# Reading a nanobody interface on phosphopantetheine adenylyltransferase

The starting design is a 114-residue nanobody against bacterial phosphopantetheine adenylyltransferase, an enzyme of coenzyme A biosynthesis. All structures and outcomes here come from computation, and no affinity is measured.

Target sequence: MKVLFPGSFDPFTEGHSNIVCRALRLFDSVVVAVGENSDKDCLFPASEREEQISRRYAGEPRVSVVRYSDMTVDCCRRNGCGAIVRGVRNARDLEYEQTVAAVNHRLAPEIDTLLFPADPALRDVSSTLERERLLHAANPGR

Starting nanobody: DVQLQESGGGLVQAGGSLRLSCAASGSILDLNQIGWWRQAPGKEREFVARINNSGLIILADSVKGRFTISIDSAENTLALQMNRLKPEDTAVYYCFAQKNRVYWGQGTQVTVSS

The predicted pose of the binder on its target:
């Protein structure tokens, strides 16, 4: 089965790379779909984001990269993907992704969303930075 | 299924040129990507060049400025123009395509003599 990994990817990170790697263990190929609808809030145009990701996966024939500006489920259908994959780092991500997945499933009942929990090492870094920020705010000048 | 057939390989002297062709059994325009990989004796298969369905071209650093990849949609063929060939370009060249999965051709031998 081919799966779609949609996102803004501004930029594509090691967290995104981890999701692609894990998806390739379970599925035959991954289509990384760069959303054009978020371009005005992004550091780079979608075409540059597409090129960056394509260069990263030049040596992996099971990964392709596309741009899209319609609904994610339309991109899924157009590219012959049977499912959407996403990563979740925390409870807020999970709530958001569940809401989006429910809408997408209603629009395309044949397409499910699979959620991968973030790598604990990446969460540990984020938690460390948030903890330091909170401690700094509670004790300014220390 | 996508069937891929390479042609155009052969023996050429260093500094020479070759043009490889890959015929596909379905429309190349329906593929997510199509391109070329190569395998030298005793080495792993390595990426050479590809085109995705938006027309984005990616070339391996080792061939930039020397190789050109293109699609002839009328002939439904993929081409690789190889110029200023070096002995290290000697390999079996494989056409690949991605649709529902990855498809490979049988390969065509390119030999660059010094």
């Amino acid at each position: 089965m081919k799966v779609l990994f949609p996102g803004s990817f501004d930029p594509f990170t090691e967290g995104h790379s981890n999701i692609v790697c894990r998806a390739l263990r379970l599925f035959d190929s991954v289509v990384v779909a760069v959303g054009e609808n978020s371009d005005k809030d992004c550091l780079f145009p979608a075409s540059e984001r597409e090129e960056q990701i394509s260069r990263r996966y030049a040596g992996e024939p099971r990964v392709s990269v596309v741009r899209y500006s319609d609904m994610t489920v339309d991109c899924c259908r157009r590219n012959g993907c049977g499912a959407i994959v996403r990563g979740v780092r925390n409870a807020r991500d999970l709530e958001y992704e569940q809401t989006v997945a429910a809408v997408n499933h209603r629009l395309a009942p044949e397409i499910d969303t699979l959620l991968f929990p973030a790598d604990p090492a990446l969460r540990d870094v984020s938690s460390t930075l948030e903890r330091e920020r909170l401690l700094h705010a509670a004790n300014p000048g220390r | 299924d996508v069937q891929l057939q390479e042609s155009g390989g052969g023996l050429v002297q260093a500094g020479g040129s070759l043009r490889l062709s890959c015929a596909a059994s379905g429309s190349i325009l329906d593929l997510n990507q199509i391109g070329w990989w190569r395998q030298a004796p005793g080495k792993e298969r390595e990426f050479v060049a590809r085109i995705n369905n938006s027309g984005l071209i990616i070339l391996a650093d080792s061939v930039k400025g020397r190789f050109t990849i293109s699609i002839d949609s009328a002939e439904n063929t993929l081409a690789l123009q190889m110029n200023r060939l070096k002995p290290e370009d000697t390999a079996v060249y494989y056409c690949f395509a991605q649709k529902n999965r990855v498809y490979w051709g049988q390969g065509t031998q390119v030999t660059v003599s010094s």

Numbering runs sequentially along each chain, without an antibody scheme. Residues belong to the nanobody unless assigned to the target.

In the starting model, Trp37, Phe96, Val102 and Trp104 gather around Pro61 in a target loop. CDR2 lies along the target helix bearing Glu50, Glu51, Ser54 and Arg55, while CDR1 and CDR3 form hydrogen bonds with nearby strands. Each candidate is made from the best design so far and compared with it.

## 1. What does Gln98→Leu do in CDR3?

Predicted affinity rises, and the substitution is kept. Gln98 forms hydrogen bonds with the target's Ser64 and the backbone of its Arg62. Leucine gives up both and packs against Arg62, while Gln33 loses its packing on target Ser64. The hydrocarbon stretch of an arginine can make a good nonpolar partner, and covering it may be worth more than hydrogen bonds that water could also supply.

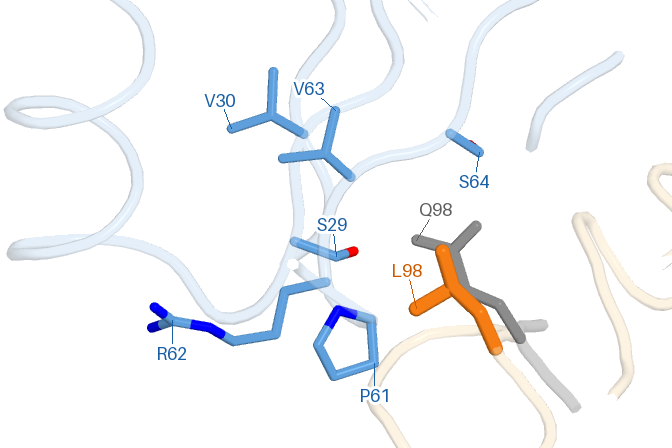
Gln98→Leu near target Arg62 and Ser64, with the old side chain gray, the new one orange and target residues blue. Each close-up shows one of several predicted models, with close polar atoms joined by dashes; a bond that most other predictions lack is treated as absent in the text.

## 2. How does Leu59→Ser fare in CDR2?

Predicted affinity hardly moves, so Leu59 stays. Leucine only grazes the target's Arg55, and serine has no lasting partner. Gln33 regains its packing on target Ser64, to no evident benefit. Position 59 seems peripheral.

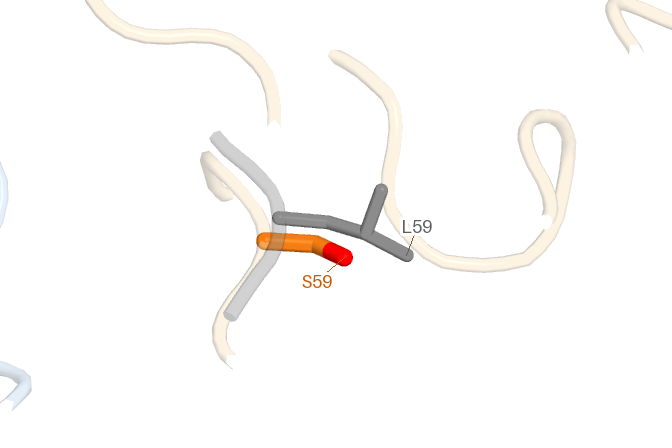
Leu59→Ser, with no target residue near enough to draw.

## 3. What follows from Arg50→Ile in CDR2?

Predicted affinity falls sharply, and Arg50 is retained. Its long side chain donates hydrogen bonds to the backbone of the target's Ser54 and Tyr57. Isoleucine, shorter and nonpolar, cannot do this and finds no stable contact. Gln33 also loses its bond to the backbone of target Pro61, suggesting that Arg50 helps position other parts of the interface.

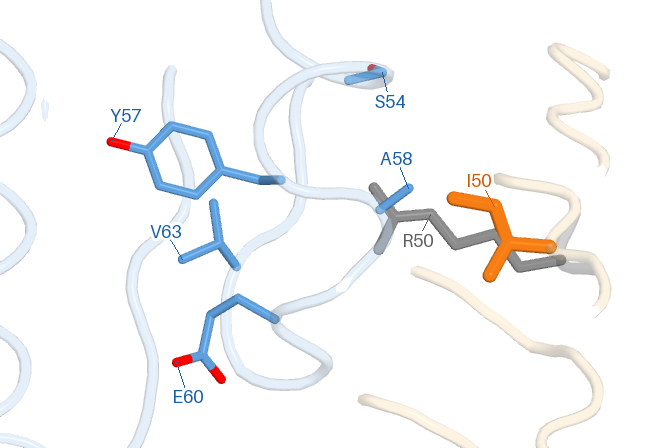
Arg50→Ile near target Ser54 and Tyr57.

## 4. What happens with Leu56→Gln and Leu98→Asp together?

The pair brings a large fall in predicted affinity and is set aside. Leu56 in CDR2 had rested on the target's Glu50 and Glu51, and Leu98 on its Arg62. This candidate has no reliable docked structure, so its contacts are unknown. Losing nonpolar packing may be costly, but neither substitution can be singled out.

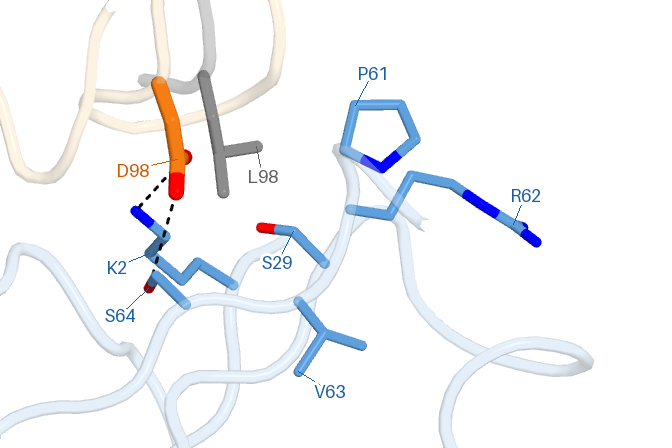
Leu98→Asp near target Ser29, Arg62 and Ser64.

## 5. What does Ser54→Gln change in CDR2?

This candidate raises predicted affinity and becomes the best design so far. The nanobody's Ser54 forms a hydrogen bond with target Glu50. Glutamine reaches a strand instead, packing on target Val66 and bonding to the backbone of target Arg67.

Elsewhere, Asn53 gains a hydrogen bond to target Asn79, Leu98 meets target Ser29, and Gln33 packs on target Ser64. The longer polar side chain appears to help the whole face settle.

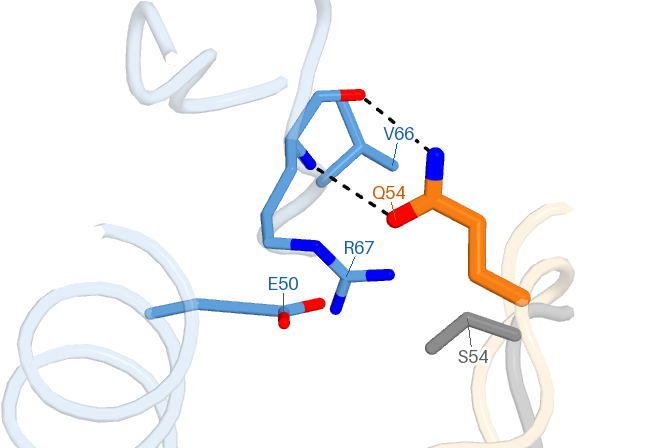
Ser54→Gln near target Glu50, Val66 and Arg67.

## 6. How do Ile58→Asp and Leu59→Asp fare in CDR2?

Predicted affinity drops steeply, and neither is adopted. Ile58 had packed against the target's Ser54 and Arg55, with Leu59 just brushing that arginine. Aspartates might seem natural partners for its positive charge, yet no dependable binding arrangement emerges. Lost packing and the cost of burying charge are possible causes.

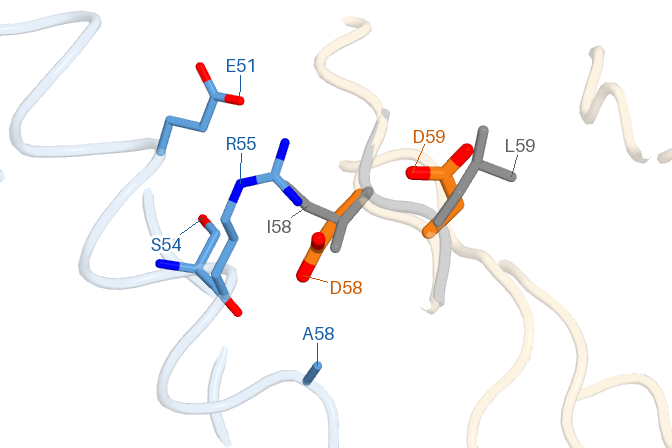
Ile58→Asp and Leu59→Asp, overlaid on the earlier design's pose near target Ser54 and Arg55.

## 7. What about Leu59→Asp alone?

Predicted affinity is essentially level, and Leu59 again stays. Aspartate makes the same glancing contact with target Arg55 as leucine. This points to Ile58→Asp as the likely problem in the previous candidate, although that substitution is not tested by itself.

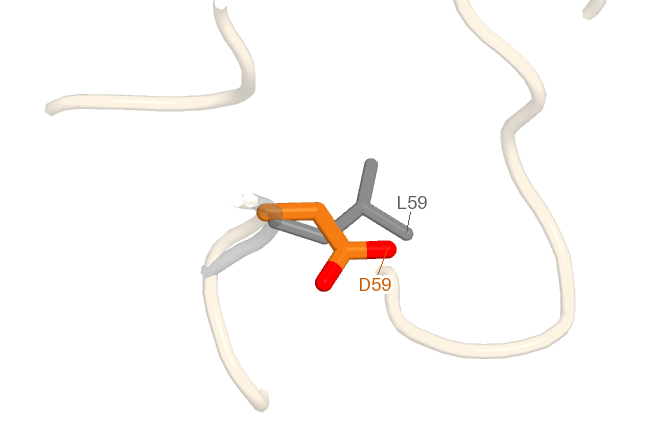
Leu59→Asp, with no target residue close enough to appear.

## 8. What does Gln54→Tyr do?

A steep fall in predicted affinity leaves Gln54 in place. Tyrosine keeps both local contacts, with target Val66 and the backbone of target Arg67. However, Asn53 loses its bond to target Asn79, and Leu98 parts from target Ser29. The rigid ring may shift the nanobody in a way that flexible glutamine avoids.

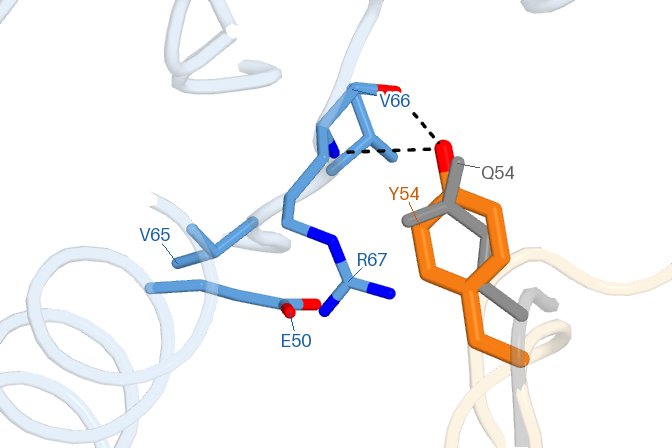
Gln54→Tyr near target Val66 and Arg67.

## 9. What comes of Leu56→Phe with Val102→Gln?

Predicted affinity falls a long way, so both are discarded. Phe56 covers target Glu51 as well as Glu50, the only one Leu56 now contacts. In CDR3, Val102 packs on the target's Pro61 and Arg62, whereas glutamine keeps only Pro61. Ile58 also loses contact with target Arg55. A ring beside acidic residues or a polar group at a nonpolar contact could each be responsible.

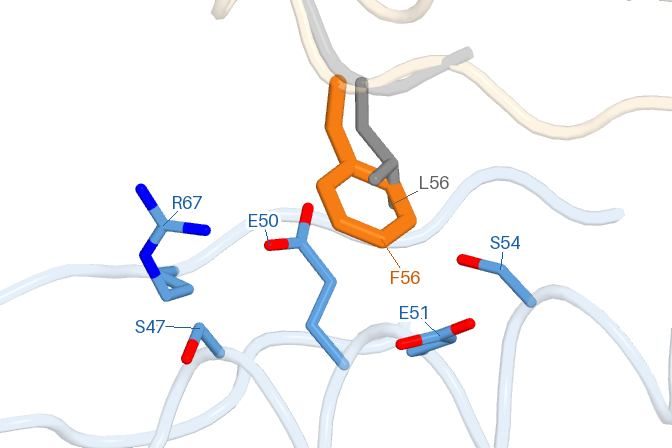
Leu56→Phe near target Glu50 and Glu51.

## 10. How does Val102→Phe fare in CDR3?

Predicted affinity falls heavily, and Val102 remains. Valine fits against the target's Pro61 and Arg62, but with phenylalanine the placement of the nanobody becomes uncertain. Both side chains are nonpolar, so size or shape is the likelier difficulty.

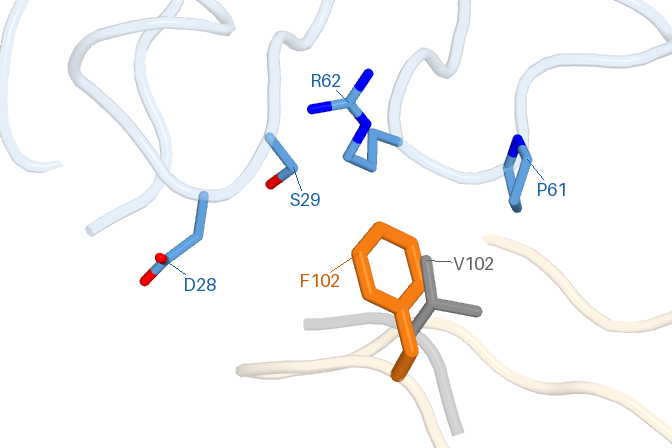
Val102→Phe near target Pro61 and Arg62.

## 11. What happens with Leu29→Ser and Leu56→Ser together?

Predicted affinity rises, and both substitutions are carried forward. Position 29 in CDR1 has no persistent target contact before or after. At position 56, packing on target Glu50 gives way to a hydrogen bond, which suits a hydroxyl facing a carboxylate.

The neighbors rearrange too. Asn52 releases target Glu50, while Arg50 forms a salt bridge with it and switches its hydrogen bond from the backbone of target Ser54 to the side chain. The smaller Ser56 may make room for this network, but the gain belongs to the pair, since neither is tested alone.

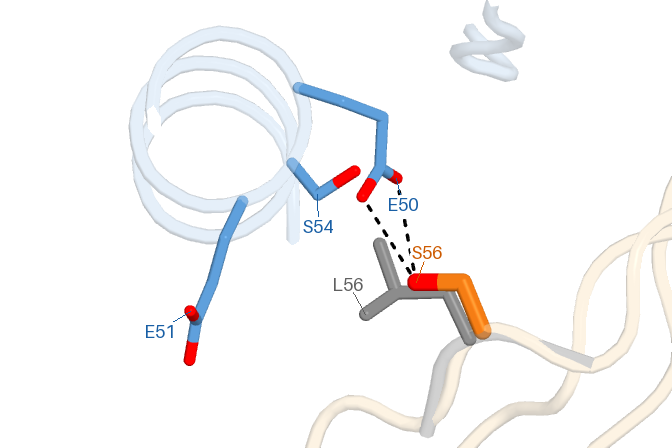
Leu56→Ser near target Glu50, Glu51 and Ser54.

## 12. What do Asn32→Arg and Gln33→Ile do in CDR1?

Predicted affinity is far lower, and the pair is dropped. Asn32 had bonded to the target's Lys2 and the backbone of its Asn79. Gln33 had bonded to the backbone of target Pro61 and Val63 while packing on target Ser64. Arginine could be repelled by the lysine, and isoleucine has no side-chain hydrogen bonds to offer. With no trustworthy model of the complex, either explanation remains open.

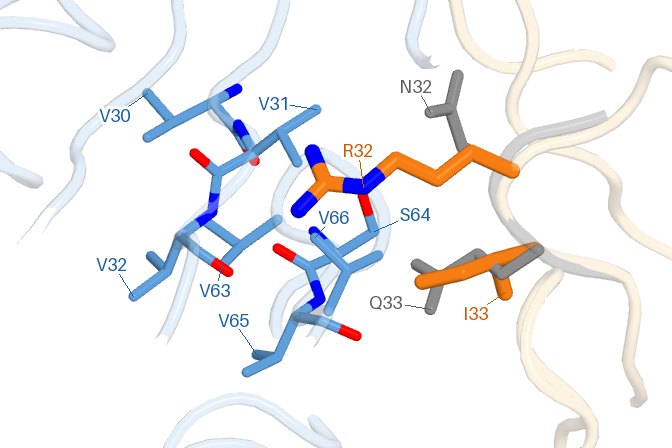
Asn32→Arg and Gln33→Ile, overlaid on the earlier design's pose near target Val63 and Ser64.

## 13. What follows from Leu98→Phe?

The result is a large fall in predicted affinity, so Leu98 stays. Leucine packs on the target's Ser29 and Arg62. Phenylalanine keeps Ser29 and reaches the target's Lys2 and Ser64, but leaves Arg62. Trp104 gains packing on target Pro61, while Gln33 loses its bond to that residue's backbone. The ring's broader contact apparently does not make up for what it disturbs.

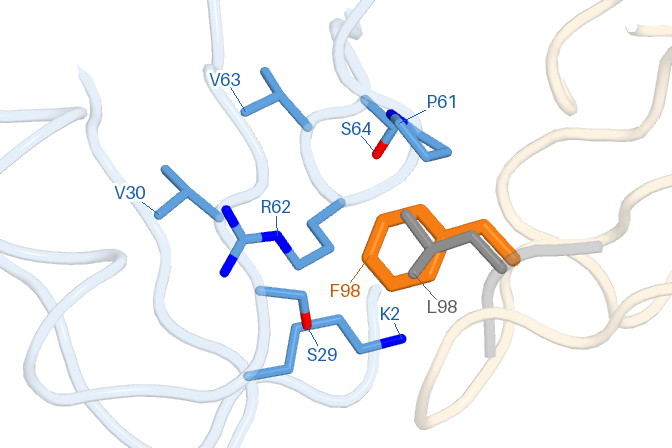
Leu98→Phe near target Lys2, Ser29, Arg62 and Ser64.

## 14. How does Asn52→Ile fare in CDR2?

Predicted affinity falls steeply, and Asn52 is kept. Its amide forms a hydrogen bond with the backbone of target Val65. The isoleucine candidate cannot be placed with confidence. A branched hydrocarbon would plausibly crowd this strand while leaving a backbone group without its partner.

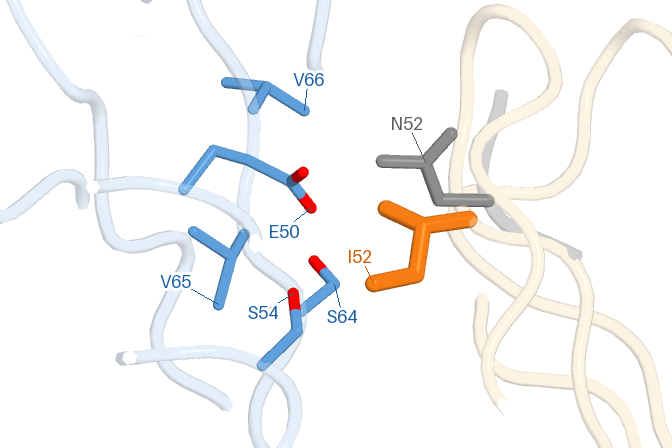
Asn52→Ile, overlaid on the earlier design's pose near target Glu50 and Val65.

## 15. What comes of Ile58→Leu with Leu98→Phe?

This combination sharply lowers predicted affinity and is not taken forward. Leu58 preserves isoleucine's packing on the target's Ser54 and Arg55 and adds target Ala58. Phe98 again trades target Arg62 for target Lys2 and Ser64. Because Leu98→Phe alone causes a large fall, it could account for this one, leaving the effect of Ile58→Leu unresolved.

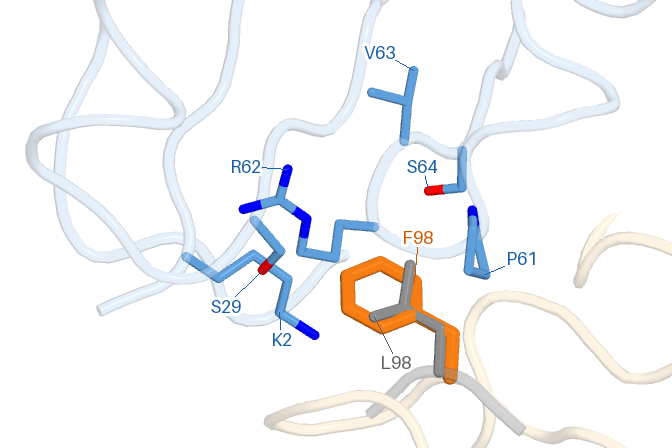
Leu98→Phe near target Lys2, Ser29 and Ser64.

## 16. What does Arg50→Ser do?

Predicted affinity falls far, and Arg50 remains. Arginine now makes a salt bridge with target Glu50 and a hydrogen bond with target Ser54, whereas the serine candidate yields no convincing docked arrangement. Taken with Arg50→Ile, this suggests that the position needs reach and positive charge, which neither replacement offers.

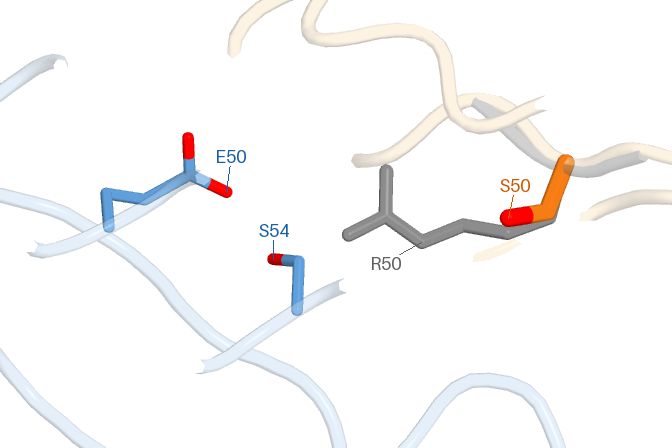
Arg50→Ser, overlaid on the earlier design's pose near target Glu50 and Ser54.

## Which design comes out best?

Candidate 11 is the overall best, carrying Leu29→Ser, Ser54→Gln, Leu56→Ser and Gln98→Leu. Its interface is modelled with confidence, and its predicted affinity is far above that of the starting design.

Final nanobody: DVQLQESGGGLVQAGGSLRLSCAASGSISDLNQIGWWRQAPGKEREFVARINNQGSIILADSVKGRFTISIDSAENTLALQMNRLKPEDTAVYYCFALKNRVYWGQGTQVTVSS

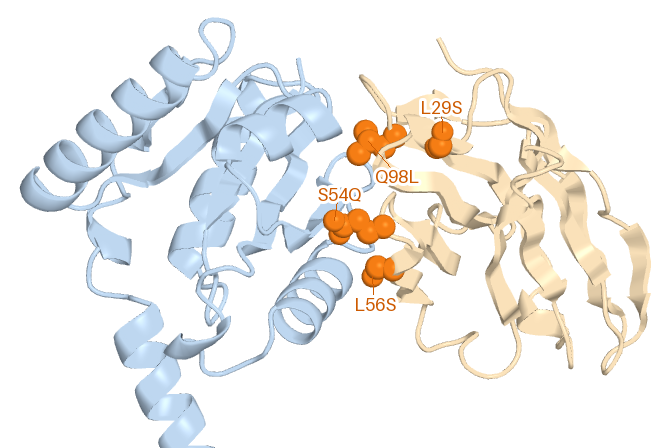
The final complex, with the target pale blue, the nanobody pale orange and side chains that differ from the start as orange spheres.

## What does this target want from a binder?

At the target's Pro61–Arg62 loop, the predictions favor moderately sized nonpolar side chains, Leu98 and Val102. Trp37 and Phe96 also cover the proline, though neither is varied here.

Along the target helix, they favor a long, positive Arg50 reaching target Glu50 and Ser54. A small polar Ser56 beside it and a nonpolar Ile58 against target Arg55 also appear suitable, on evidence from paired substitutions.

Along the target strands, they favor amides that bond to the backbone: Asn52 at target Val65 and the flexible Gln54 at target Arg67. Asn32 and Gln33 also seem worth preserving, though they are only changed together. Position 59 tolerates both serine and aspartate.

The predictions argue against aromatic rings at 54, 98 and 102, shorter uncharged residues at 50, isoleucine at 52 and probably aspartate at 58. They favor side chains that preserve neighboring hydrogen bonds over those that simply touch more of the target.